Side-chain edits in a minibinder designed against PaREP1

The target was PaREP1 from Pyrobaculum.

Target sequence: MGNSVRAEVVRIPLDKIARARLEESKAEVEVAKKFMEAGLLRNAAGKAFQAWKSYLSYLAIKNQDLFHFEGYKQLGKGLAVPRKEWVLAVVPTTMLAAISEKLREREPDVVELTALALILHEYQYNGPDPSGVVSKIPSDEVAKGLLEHFLKKLEEKLSK

Starting minibinder: QYTADELEGMAFVAYVEYLLSGDKEELKRKLEEVLEILRKGDDSKRNRAVAAMVERYFEFFVFR

All structures and binding effects described here were predicted by computation, and none was measured in the laboratory.

The first step made the edit V13→L in the binder's first helix, where valine rested against target L75. Against the starting design, the predicted advantage went to the variant, which became the incumbent. Leucine kept that contact and binder V16 now met target I12, suggesting that the longer side chain seated the helix better on this hydrophobic surface.

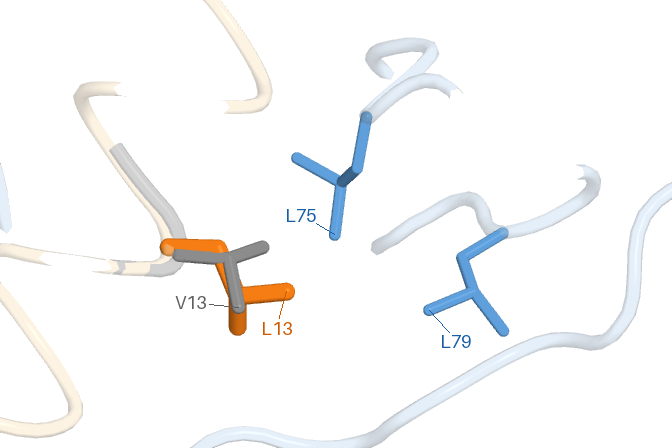
V13→L beside target L75 and L79, with the old side chain gray, the new one orange and target residues blue. These views use one predicted model apiece and draw its polar contacts as dashes; the text goes by what most predictions agree on, which may be fewer bonds.

E8→Q, in the same helix, neutralized a glutamate that formed a salt bridge with target K73. The edit undermined the modelled interaction and was dropped. Glutamine lay against target W86, but the bridge was gone, as were contacts with target I12 and R21. Apparently nothing compensated for the lost charge pair.

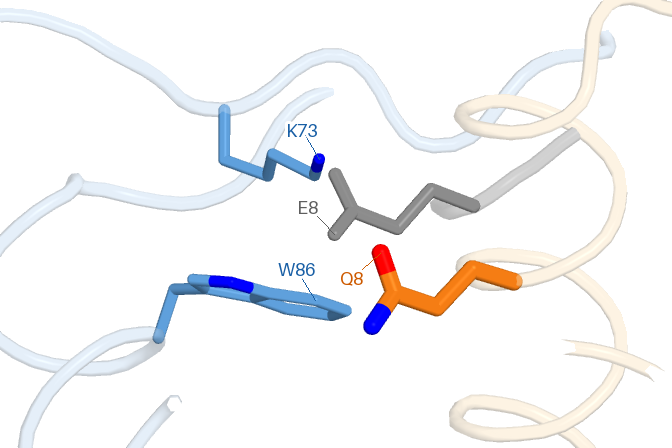
E8→Q with target K73 and W86.

The next step combined E6→L, E8→F, Y18→D and R56→Q. The old residues respectively touched target G76, paired with K73, grazed E24 and hydrogen-bonded to Y125. Together the edits hurt predicted binding severely and were discarded. The variant could not be placed reliably, so no single cause could be identified.

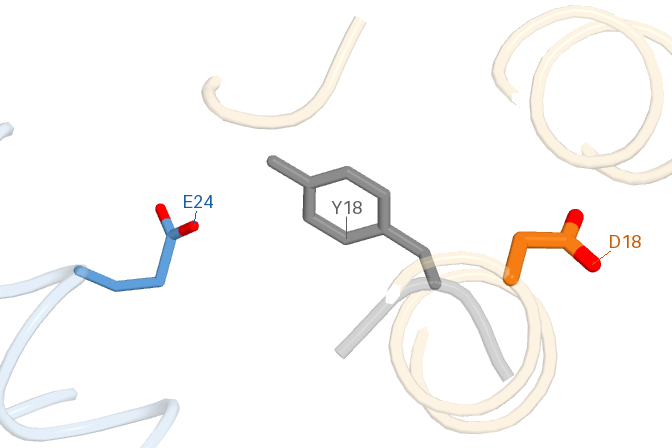
Y18→D near target E24, with the variant superimposed on the earlier pose.

F12→V shrank a first-helix ring nestled among target I12, L75, W86, A89 and V90. In the computed comparison, the incumbent prevailed. Valine reached only V90, and contacts with target R21, Q50 and Y125 also lapsed. In this pose, the smaller side chain probably left the hydrophobic patch underfilled.

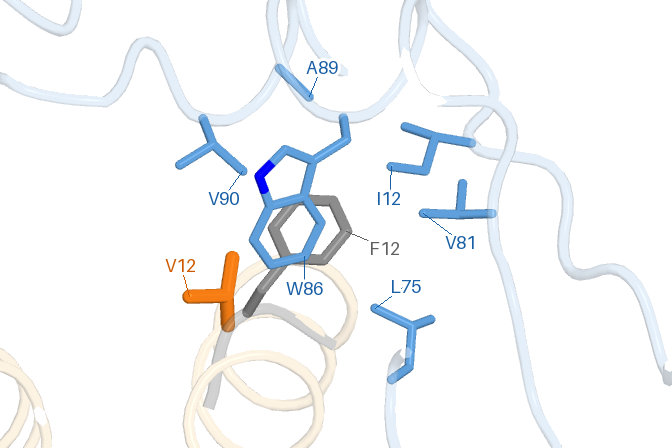
F12→V among target I12, L75, W86, A89 and V90.

E8→Q was then paired with M10→R, exchanging the K73 partner and a methionine that only brushed target L75, G76 and K77. The pair reinforced the predicted interaction, and both edits were retained. Q8 made no lasting contact, whereas R10 hydrogen-bonded to the backbone of target L75 and G76 and lay along L75 and L79. Since E8→Q alone had been unfavorable, the gain likely came from arginine, whose long side chain could donate hydrogen bonds to the target's strand.

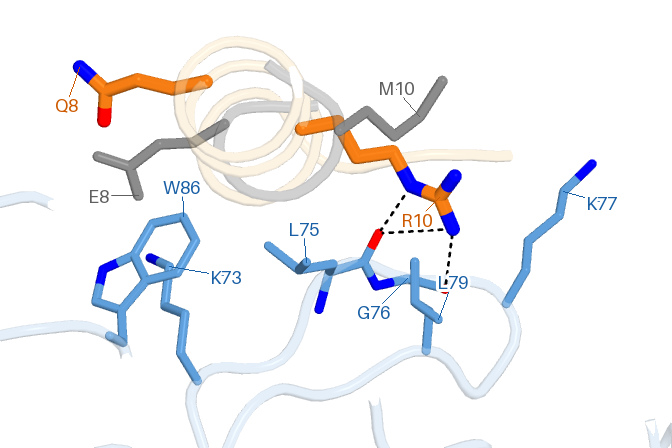
M10→R and E8→Q with target K73, L75, G76, L79 and W86.

Y2→F, E6→Y, Y15→F and F60→E followed. Binder Y2 and E6 had lain against the target's L75–K77 stretch, while Y15 skimmed R21, E24 and E28, and F60 skimmed K47. The set greatly hurt computed binding and was rejected. With no dependable pose, there were no new contacts to explain the loss.

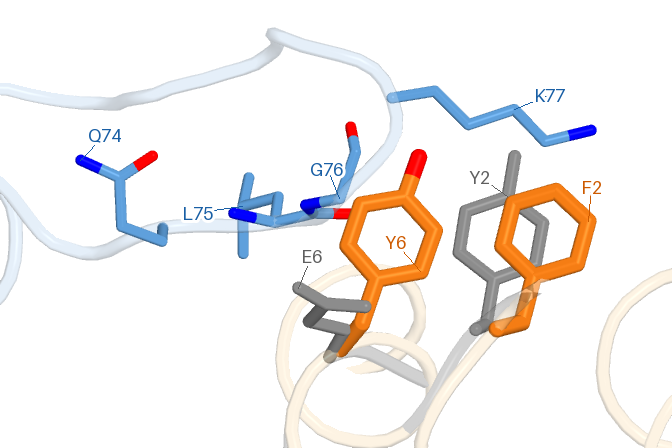
E6→Y and Y2→F near target L75, G76 and K77, with the variant superimposed on the earlier pose.

D5→S replaced a first-helix aspartate in marginal contact with target K73, while V54→A shortened a third-helix residue with no regular target partner. The predicted advantage stayed with the incumbent. Serine hydrogen-bonded to K73 and binder F12 gained target A89, but binder V16 lost target I17. These mixed changes did not clearly explain the result.

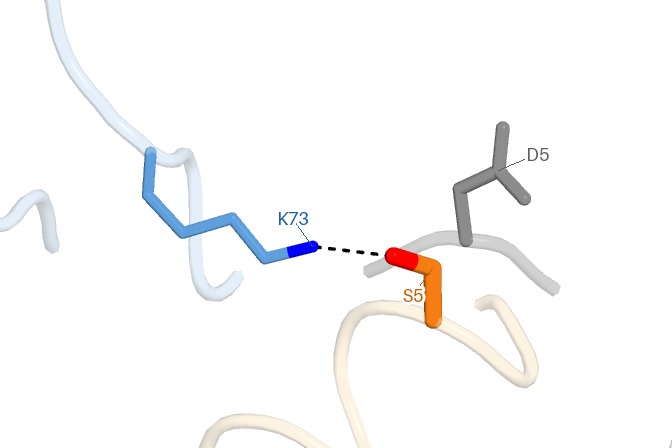
D5→S beside target K73.

The next step joined F12→V, Y15→E, F58→L and F61→Y. Binder F12 had rested on target W86 and V90, Y15 lightly touched R21, E24 and E28, F58 had no steady partner, and F61 grazed K47. The modelled interaction was strengthened, and all four edits were carried forward. The pose shifted: E15 formed a salt bridge with target R21, Y61 met A20, V12 kept W86, and L58 remained unengaged. Binder Q8, L13 and V16 gained target W86, V10 and P13 respectively, while R10 lost its hydrogen bond to L75. The new charge pair and pose may have offset the smaller residue at position 12, although no edit could be credited alone.

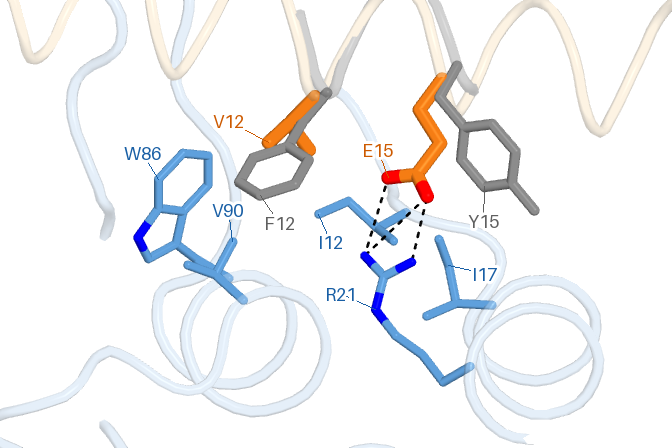
Y15→E and F12→V with target R21, W86 and V90, with the old binder superimposed on the new pose.

M53→Q and E55→N altered two third-helix residues without persistent target contacts. They neither helped nor hurt predicted binding and were not kept. The replacements also stayed clear of the target, which probably explained the indifference.

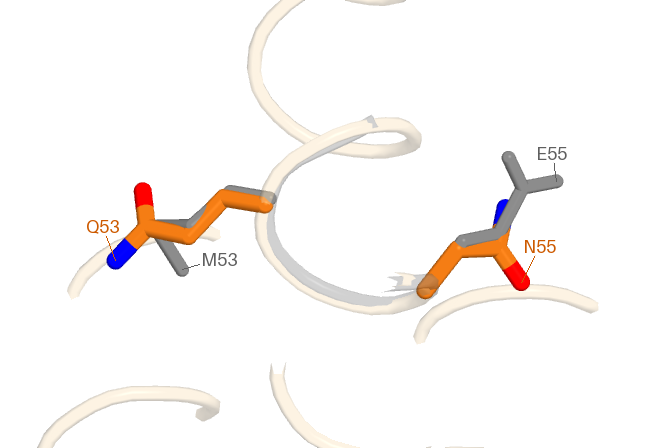
M53→Q and E55→N, with no target residue close enough to draw.

Y57→W enlarged a third-helix ring that just reached target R21 and E24. The computed comparison was a tie, so the incumbent stood. Tryptophan hydrogen-bonded to E24, but such a bond may offer little over the carboxylate's bonds to water.

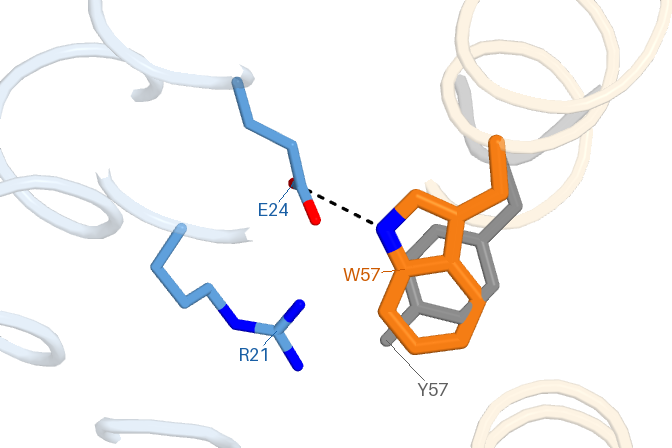
Y57→W beside target R21 and E24.

Y2→H, D5→E, Q8→N and F60→Y came next. The original residues respectively lay on target K77, bridged to K73, touched W86, and covered E23, E24 and A27. The predicted interaction was badly undermined, and the set was dropped. N8 kept W86 and Y60 hydrogen-bonded to target E28, but H2 disengaged, E5 scarcely reached K73, and binder E6 lost target G76. Loosening of the binder's N-terminal end was a plausible cause.

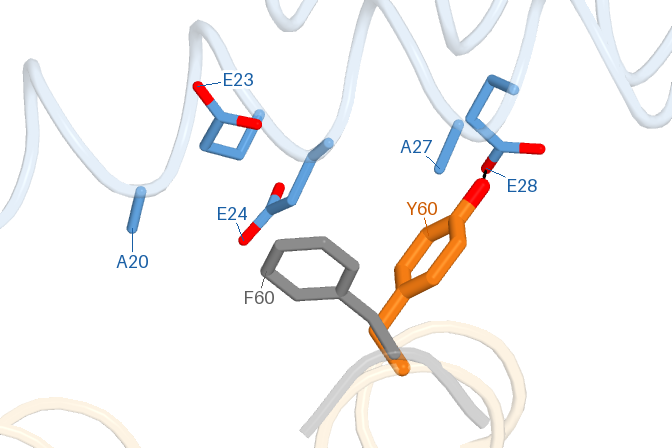
F60→Y with target E23, E24, A27 and E28.

M53→Q was then tested alone, again replacing a methionine with no stable target partner. It made no appreciable difference to computed binding and was not adopted. Glutamine found no partner either, consistent with a position outside the interface.

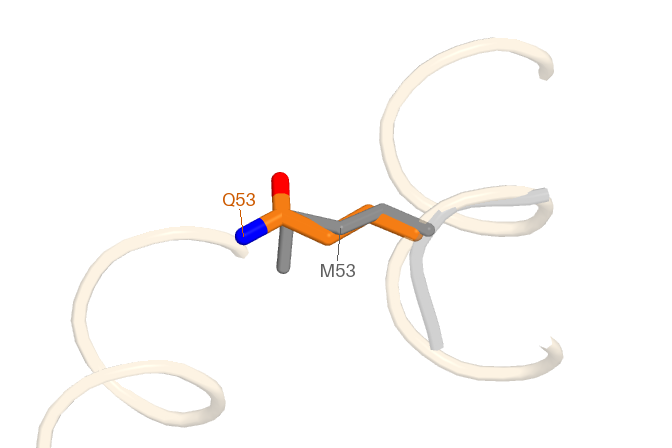
M53→Q, with no target residue near enough to show.

Another step combined Y2→A, L19→V, F60→N and R64→W. Binder Y2 had touched target K77, L19 lay on K16 and I17, F60 covered E23, E24 and A27, and R64 brushed A27. The prediction favored the incumbent by a wide margin. V19 preserved its contacts, but A2 and W64 had none, N60 only grazed target E24 and E28, and the bridge from binder D5 to target K73 disappeared. Removing rings at both ends of the interface may have been costly.

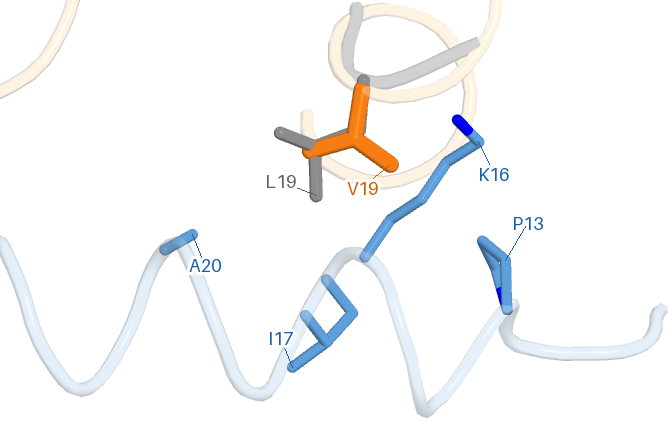
L19→V among target P13, K16, I17 and A20.

E15→F put an aromatic ring in place of the first-helix glutamate paired with target R21. This edit sharply weakened the modelled interaction and was rejected. Phenylalanine settled against target I17 and binder Y61 gained target E24, but the salt bridge was lost. As a single edit, it gave the clearest evidence that charge complementarity at R21 mattered more than added hydrophobic contact.

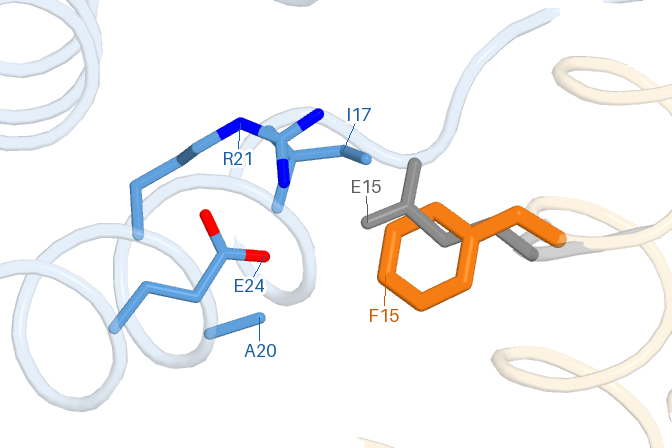
E15→F with target I17, A20, R21 and E24.

Q1→G and Y57→W changed residues that lightly touched the target, the former at K77 and the latter at R21 and E24. Predicted binding was neither helped nor hurt, and the incumbent remained. W57 again hydrogen-bonded to target E24, glycine made no contact, and binder E6 lost target G76. These peripheral contacts seemed to count for little.

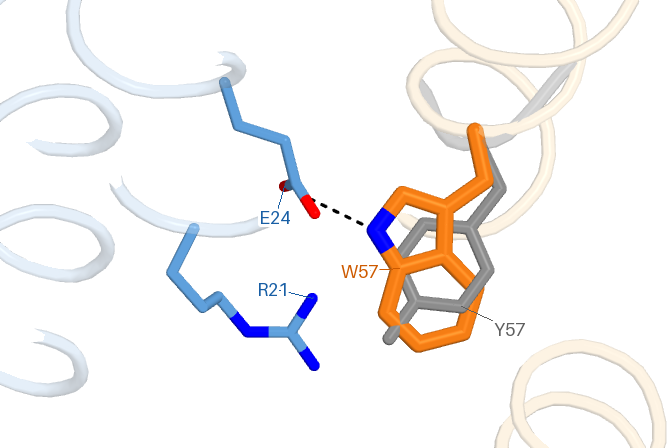
Y57→W near target R21 and E24.

L19→K, R56→Q, F60→L and Y61→L were applied together. Binder L19 had rested on target K16 and I17, R56 on Q50, F60 on E23, E24 and A27, and Y61 on A20. The computed advantage went to the incumbent. In a shifted pose, all three new third-helix residues lost contact. K19 bridged to target E24 but sat near the like-charged R21, whose bridge to binder E15 broke. Repulsion and lost packing probably outweighed new contacts at the binder's N-terminal end.

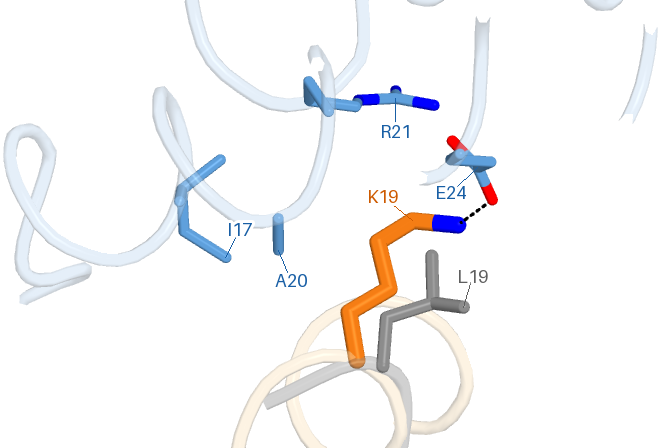
L19→K with target I17, R21 and E24, with the old binder superimposed on the new pose.

D5→S was tried alone, on an aspartate that now formed a salt bridge with target K73. The predicted interaction was undisturbed, and the edit was not retained. Serine hydrogen-bonded to K73, suggesting that a neutral polar partner sufficed in this background.

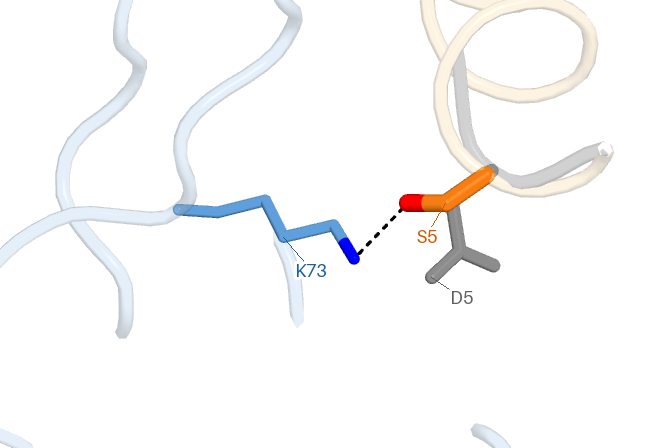
D5→S next to target K73.

The best design carried E8→Q, M10→R, F12→V, V13→L, Y15→E, F58→L and F61→Y. It was predicted to bind far better than the starting design, with a confidently modelled interface.

Final sequence: QYTADELQGRAVLAEVEYLLSGDKEELKRKLEEVLEILRKGDDSKRNRAVAAMVERYLEFYVFR

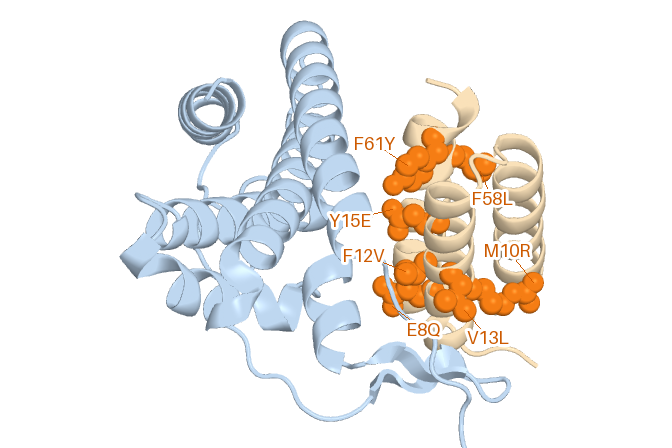
The final complex, with the target pale blue, the binder pale orange and side chains differing from the start as orange spheres.

Overall, the predictions favored an acidic residue at binder position 15, facing target R21, and a hydrophobic first-helix face: L13 against target V10 and L75, with V16, L19 and L20 covering I12, P13, K16 and I17. Near target W86, valine served at position 12 only alongside other edits and a shifted pose. Arginine was favored at position 10, although its contacts did not stay prominent after that shift. Target K73 accepted either aspartate or serine at position 5. Rings at binder positions 2, 60 and 61, on target K77 and the A20–A27 helix, appeared worth keeping, though they were only ever changed in groups. Positions 53, 55 and 57 tolerated the edits tried. The predictions argued against trading the R21 salt bridge for a hydrophobic ring and, less firmly, against placing a positive charge beside R21 or stripping contacts from either end of the interface.